Designing a nanobody against a Nudix hydrolase domain-containing protein

The target, a Nudix hydrolase domain-containing protein from Bacillota: MEKRQRVQAIVIQDNKVLFGAGMVNEKEYRHFFIGGGVEKGETPEEAIVREVKEETGCKGTIIFKFTNEYKENHHTFLVDIGNQVVSLGYDPEPEELDKEQHLRALQKLQFIPLSEPNSFSLIDIEYFKILLKELNNRNYFPEWFEELKKMLYTVS

The starting nanobody, numbered sequentially along its chain: QVQLQESGGGSVQPGGSLTLSCAASGYSIEDDIMGWFRQAPGKENEGVAAISPSGSRTTYADSVKGRFTISRDNAKDTVYLRMNSLKPEDTAIYYCASRDGFRARPSRWAYWGQGTQVTVSS

Backbone model:
Amino acid sequence: MEKRQRVQAIVIQDNKVLFGAGMVNEKEYRHFFIGGGVEKGETPEEAIVREVKEETGCKGTIIFKFTNEYKENHHTFLVDIGNQVVSLGYDPEPEELDKEQHLRALQKLQFIPLSEPNSFSLIDIEYFKILLKELNNRNYFPEWFEELKKMLYTVS
Amino acid sequence: QVQLQESGGGSVQPGGSLTLSCAASGYSIEDDIMGWFRQAPGKENEGVAAISPSGSRTTYADSVKGRFTISRDNAKDTVYLRMNSLKPEDTAIYYCASRDGFRARPSRWAYWGQGTQVTVSS
Repeated sequence: MEKRQRVQAIVIQDNKVLFGAGMVNEKEYRHFFIGGGVEKGETPEEAIVREVKEETGCKGTIIFKFTNEYKENHHTFLVDIGNQVVSLGYDPEPEELDKEQHLRALQKLQFIPLSEPNSFSLIDIEYFKILLKELNNRNYFPEWFEELKKMLYTVS
Repeated sequence: QVQLQESGGGSVQPGGSLTLSCAASGYSIEDDIMGWFRQAPGKENEGVAAISPSGSRTTYADSVKGRFTISRDNAKDTVYLRMNSLKPEDTAIYYCASRDGFRARPSRWAYWGQGTQVTVSS
């Protein structure tokens, strides 16, 4: 059975990683990279640009797509939003406030600093390890590169 | 190919009960908000009930609260609508739909079933 493809973006601004977050059930608060399902007729690249715009209000520029994936049926991208302002918190369209907000697993956006490694999940750490390899393979060293390395060194 | 297929529709007398099923094929529903919609003759499509990906949270249209119950079985990729105390006003084509539940902002209802007819007549 073919499973729906999903896209996700790692977005890092000011040494902080952007997530969607919320109570996924009555007891668990979790966070996930910005993303969603690939729609019919859409490439993964088109999907992630759309998802970043819809979730954050920002125009995302794909820096690269991961060549190695941790999860099946996922496409992971490093996406740059420059210094655009992300609207943090849950920010549904005003006319669709609220009966369905609590049905969504994620209710807000949040940034987690790279300086707080204990705030990342084990899955996040696996993706950050892959990100470091992808960056090194491309000789792409953004301003947060050293903080990422430091964080991963701390958790290893 | 992704498909949603409703079943369980039919004709009943007022006060009767029916249970609708929606079976997904071609994908797993575990990450989706699942919903039931209905369209009566000459009326706009309306939301009836919706359920979170885990099943822990639900919402209902005011007109069906206390009478209808949405549930899901993610292992079977199936969603149910148990309809009790049916009224002639519940007569409609009922549609199953899904949308991505792992987003902070609303997503569109991306997949729709073909519909199943429910008729309640005296």

All structures and changes in binding here come from computation, not measurement.

Step 1. The edit p.Ser52Gly removes a CDR2 side chain that rests against the target's Leu103. Introducing it sharply decreases predicted affinity relative to the parent, the best design so far, which here is the starting nanobody. No reliable binding pose emerges. Glycine may both forfeit the contact and loosen the loop.

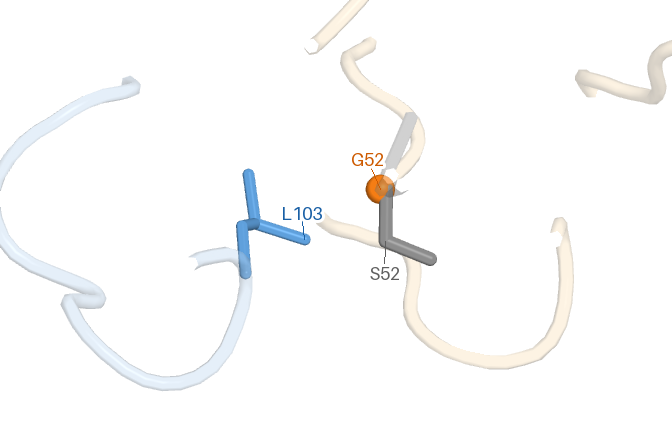
The p.Ser52Gly site beside target Leu103, with the old side chain gray, the new one orange and target residues blue. In every panel, a dashed line is a polar contact in that particular model; the description keeps to bonds found in a majority of the models.

Step 2. In p.Arg57Tyr, an aromatic ring replaces a CDR2 arginine that lies against target His102. The variant is predicted to bind far less avidly than the parent, and its placement is uncertain. A rigid ring probably cannot reproduce arginine's flexible reach and hydrogen bonding.

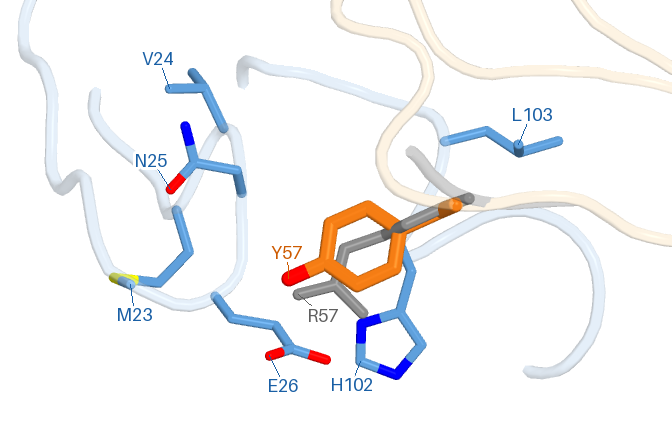
The p.Arg57Tyr site with target Met23 to Glu26, His102 and Leu103.

Step 3. The edit p.Ala104Trp enlarges a CDR3 residue that touches target Leu106 and Lys108 and hydrogen-bonds through its backbone to target Glu55 and Arg104. The thing to know is that it weakens the predicted interaction. With no dependable pose to inspect, we can only infer that the indole is too large.

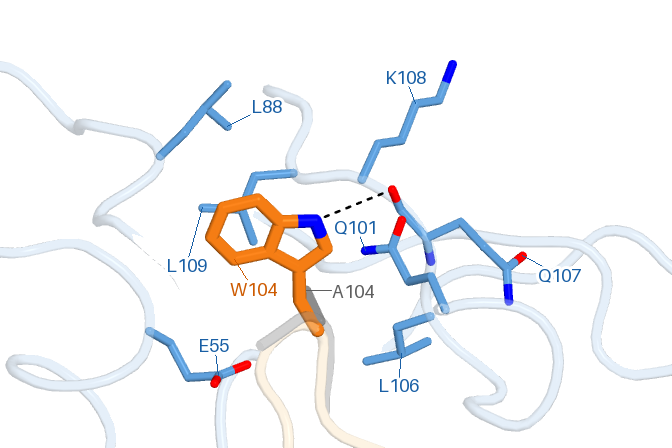
The p.Ala104Trp site with target Glu55 and Leu106 to Leu109.

Step 4. The edit p.Ser56Asn changes a CDR2 residue that only grazes target Asn25 and Glu26. Against the target, it makes for an essentially unchanged binder in the prediction, so the parent stays. The asparagine settles against Glu26, and binder Asp77 meets target Met1, but these contacts apparently add little.

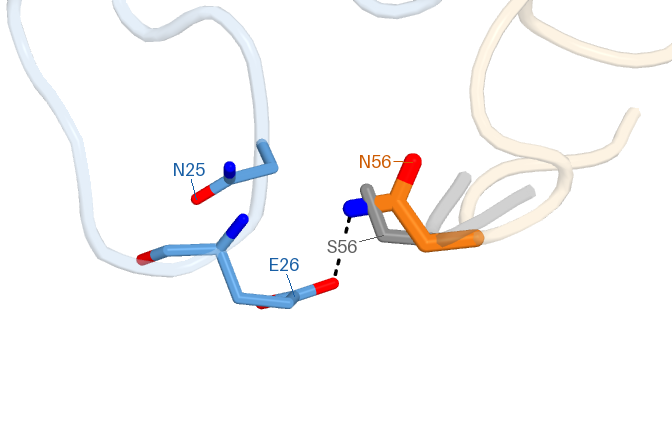
The p.Ser56Asn site with target Asn25 and Glu26.

Step 5. With p.Ser52Asp, the serine beside target Leu103 becomes an acid. Introducing this edit greatly decreases predicted affinity and leaves the pose unresolved. Charge next to a leucine is probably costly; together with step 1, this suggests a need for a small, neutral side chain.

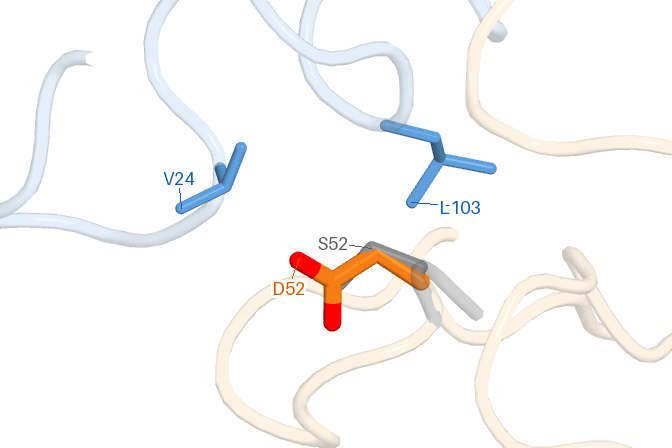
The p.Ser52Asp site with target Val24 and Leu103.

Step 6. The edit p.Ile51Asn puts a polar side chain at a CDR2 position that scarcely reaches target Leu103. The variant is predicted to bind more avidly than the parent, and it becomes the new parent. Asn51 is just as marginal to the interface, so the contacts do not explain the gain.

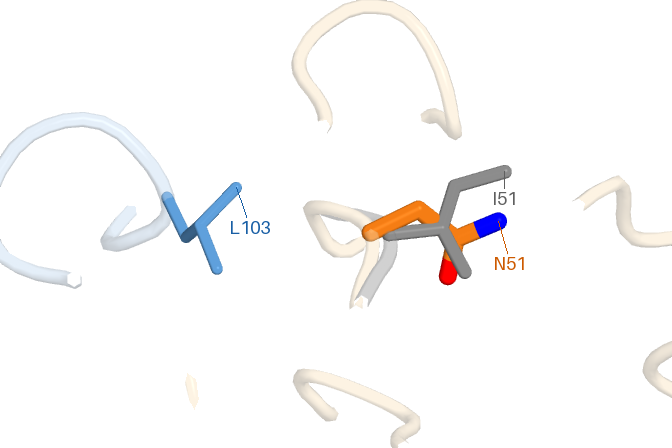
The p.Ile51Asn site with target Leu103.

Step 7. The pair p.Arg105Glu + p.Pro106Leu alters CDR3. Binder Arg105 lies against target Glu55, bonds to it through its own backbone, and hydrogen-bonds to the backbone of target Ser87; binder Pro106 touches target Arg104. The thing to know is that the pair severely weakens the predicted interaction, leaving no trustworthy pose. Repulsion from Glu55 or loss of proline's rigidity could be responsible.

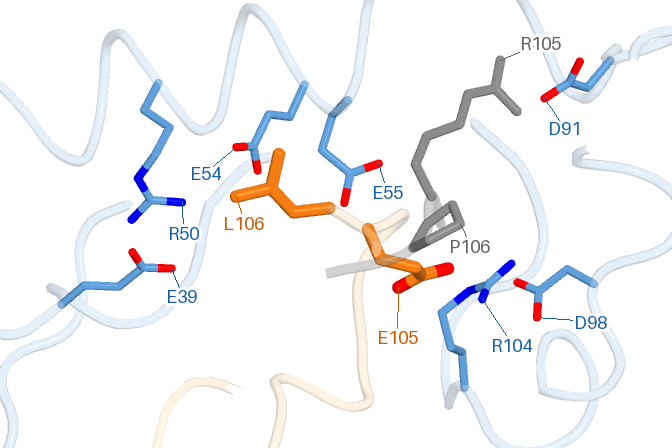
The p.Arg105Glu + p.Pro106Leu variant laid onto the parent's pose, near target Glu54, Glu55 and Arg104.

Step 8. The edit p.Asp100Tyr replaces a CDR3 acid that forms a salt bridge with target Arg6 and a hydrogen bond to the target's Gly37 backbone, despite lying near target Glu51. It makes for a much worse predicted binder, with no settled pose. Tyrosine cannot form the salt bridge, and its bulk may add to the cost.

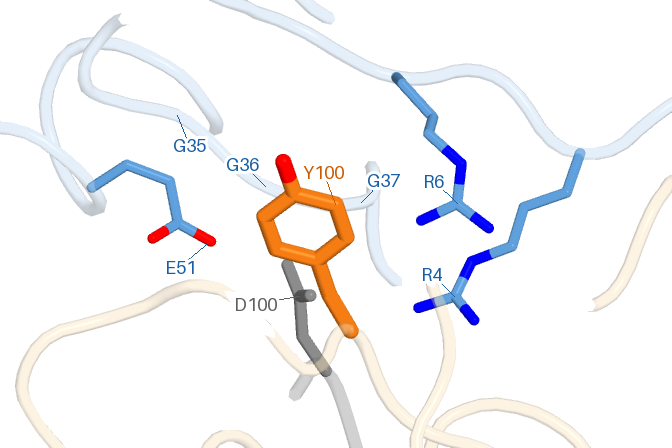
The p.Asp100Tyr site with target Arg6, Gly37 and Glu51.

Step 9. The edit p.Arg103Ser shortens a CDR3 residue that, although near target Arg50, forms salt bridges with Glu51, Glu54 and Glu55 on a target helix. Introducing it decreases predicted affinity steeply, and the binder cannot be placed reliably. Serine presumably lacks both the reach and the charge this acidic cluster needs.

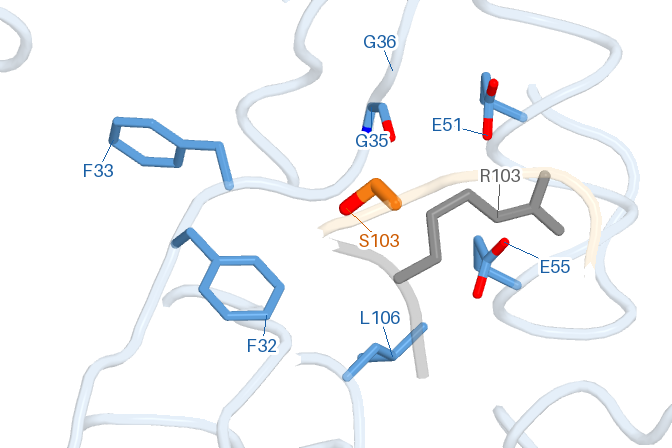
The p.Arg103Ser site with target Glu51, Glu55 and Leu106.

Step 10. The edit p.Phe102Gly strips out a CDR3 ring that contacts target Phe32 and Ala105. The variant is expected to bind much less avidly than the parent, and its pose is uncertain. Glycine probably leaves that hydrophobic surface uncovered and the loop more mobile.

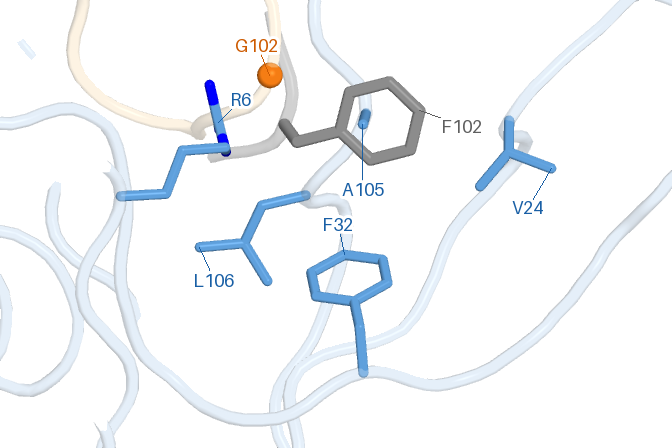
The p.Phe102Gly site with target Val24, Phe32 and Ala105.

Step 11. In p.Gly26Gln + p.Gly101Leu, side chains are added to glycines that make backbone-to-backbone hydrogen bonds, CDR1 Gly26 with target Arg4 and CDR3 Gly101 with target Ala105. The thing to know is that the pair greatly weakens the predicted interaction. No convincing pose results. Either side chain might obstruct a close backbone approach, and this step cannot separate them.

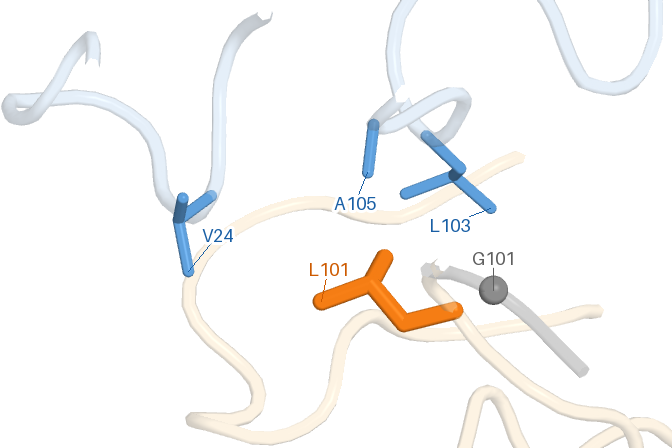
The p.Gly101Leu site with target Val24, Leu103 and Ala105.

Step 12. The pair p.Phe102Arg + p.Ala104Val changes the ring touching target Phe32 and Ala105, and the alanine touching target Leu106, Lys108 and Leu109. It makes for a better predicted binder and becomes the parent. Binder Arg102 lies against target Phe32 and Leu106, despite the nearby positive charges of target Arg6 and Lys71. Binder Val104 keeps the backbone bonds to target Glu55 and Arg104 and contacts Leu106, Gln107 and Lys108. Arginine may cover surface that glycine could not, and valine may fit where tryptophan did not, but neither can be credited alone.

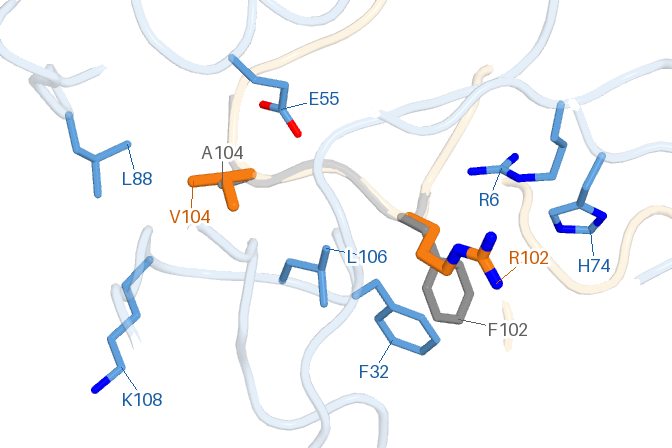
The p.Phe102Arg + p.Ala104Val sites with target Arg6, Phe32, Glu55, Leu106 and Lys108.

Step 13. The edit p.Gly101Trp enlarges the glycine whose backbone pairs with target Ala105. Introducing it decreases predicted affinity by a wide margin. The ring reaches target Val24 and Phe32, but the backbone bond disappears. Binder Arg57 also loses its bond to the target's Arg104 backbone, and binder Arg102 loses target Leu106. Bulk here seems to displace neighboring contacts, which would also fit step 11.

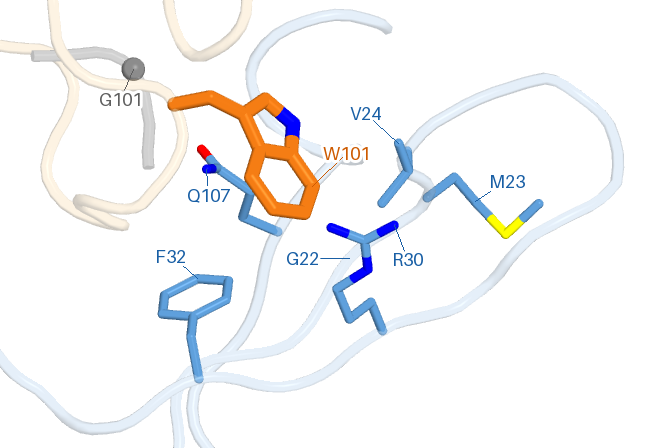
The p.Gly101Trp site with target Val24, Arg30 and Phe32.

Step 14. The edit p.Ser54Tyr enlarges a CDR2 residue that just brushes target Val24 and Asn25. The variant is predicted to bind more avidly than the parent, and replaces it. Tyr54 lies against target Val24 and Ala105, and its backbone hydrogen-bonds to Asn25. Covering this nonpolar patch apparently outweighs the packing lost between binder Arg102, Arg103 and Pro106 and target Leu106, Glu54 and Arg104, respectively.

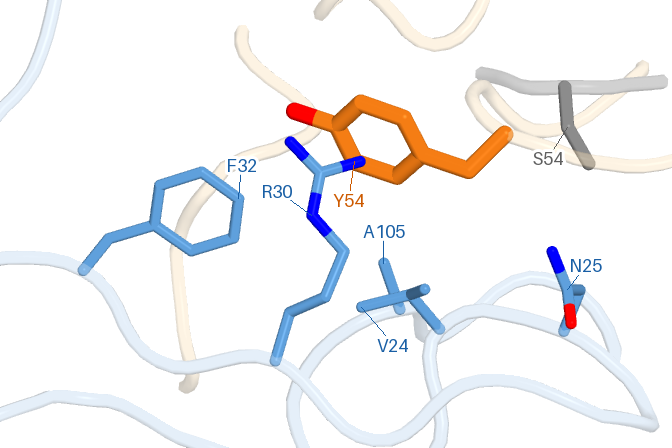
The p.Ser54Tyr site with target Val24, Asn25 and Ala105.

Step 15. The edit p.Tyr27Leu swaps the CDR1 ring resting on target Arg4 for an aliphatic side chain. The thing to know is that it strengthens the predicted interaction, so it is carried forward. Leu27 still meets Arg4, and binder Val104 gains a contact with target Gly20. Leucine may suit the arginine's aliphatic stem, though the contacts offer little explanation.

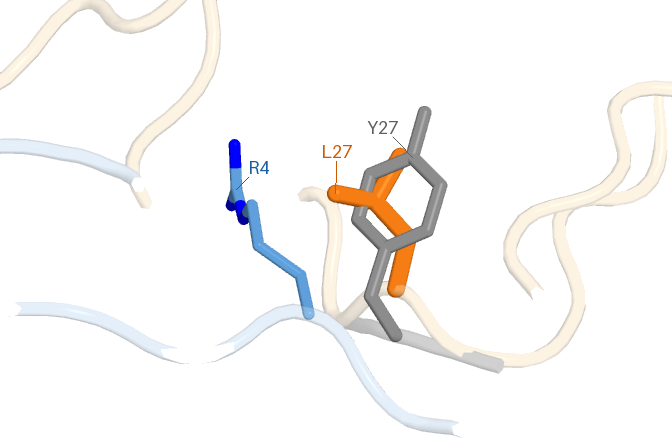
The p.Tyr27Leu site with target Arg4.

Step 16. The edit p.Asp100Gln neutralizes the acid paired with target Arg6 and bonded to the Gly37 backbone. It makes for a worse predicted binder. Gln100 keeps the Gly37 bond, touches target Gly36 and hydrogen-bonds to target Glu51, while several contacts elsewhere come and go. The salt bridge is lost, however. As in step 8, negative charge seems to matter, with glutamine's retained hydrogen bonding perhaps softening the loss.

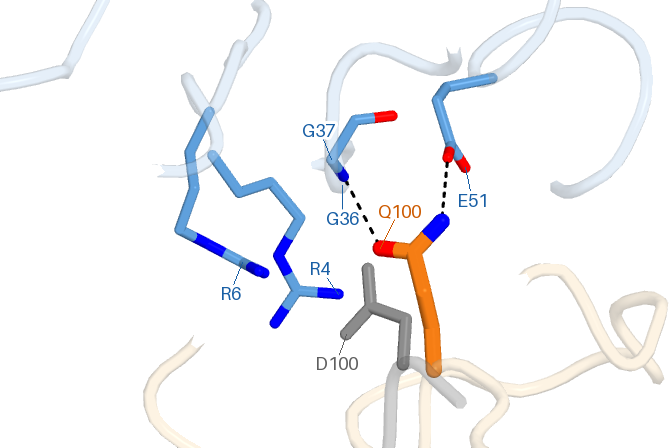
The p.Asp100Gln site with target Arg6, Gly36, Gly37 and Glu51.

Step 17. The pair p.Leu27Arg + p.Arg108Ser changes the leucine against target Arg4 and a CDR3 arginine salt-bridged to target Glu39. Introducing it sharply decreases predicted affinity, and no credible pose remains. Repulsion from Arg4, loss of the salt bridge, or both could account for this.

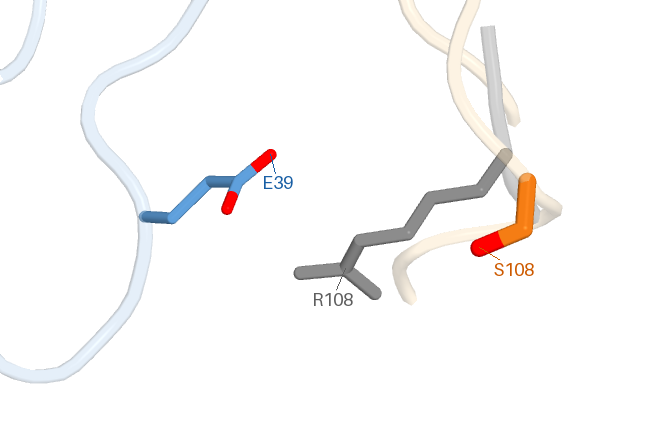
The p.Arg108Ser site near target Glu39, with the variant laid onto the parent's pose.

The best design is the one from step 15, carrying p.Tyr27Leu + p.Ile51Asn + p.Ser54Tyr + p.Phe102Arg + p.Ala104Val. It is predicted to bind far better than the starting nanobody, with a confidently modelled interface.

Its sequence: QVQLQESGGGSVQPGGSLTLSCAASGLSIEDDIMGWFRQAPGKENEGVAANSPYGSRTTYADSVKGRFTISRDNAKDTVYLRMNSLKPEDTAIYYCASRDGRRVRPSRWAYWGQGTQVTVSS

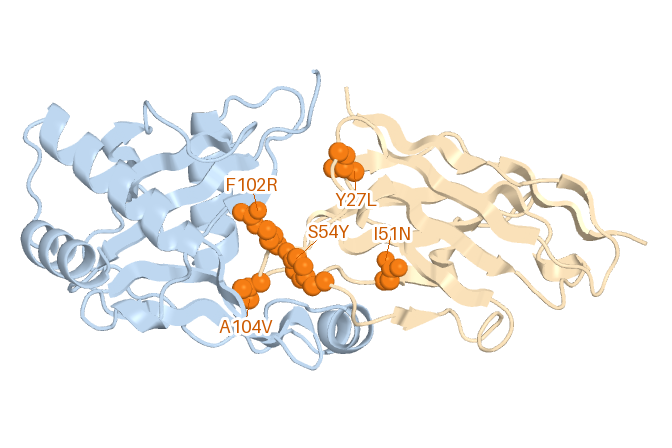
The final complex, with the target pale blue, the binder pale orange and the changed side chains as orange spheres.

For this target, the predictions favor a CDR3 with matched charges: an acid at binder position 100 for target Arg6, and arginine at 103 for target Glu51, Glu54 and Glu55. Binder Arg105 beside target Glu55 and Arg108 beside target Glu39 also look worth keeping, though each was changed only in a pair. Elsewhere in CDR3, the predictions favor glycine at 101, a substantial side chain at 102 against target Phe32, and a compact hydrophobic one at 104 against target Leu106 and Lys108.

In the binder's other loops, the predictions favor leucine at 27 against target Arg4, serine at 52 and arginine at 57 around target His102 and Leu103, and tyrosine at 54 over target Val24 and Ala105. They also favor asparagine at 51, for reasons that remain unclear. They disfavor bulky rings at binder positions 57, 100, 101 and 104, glycine at 52 or 102, an acid at 52, and edits that give up the salt bridges.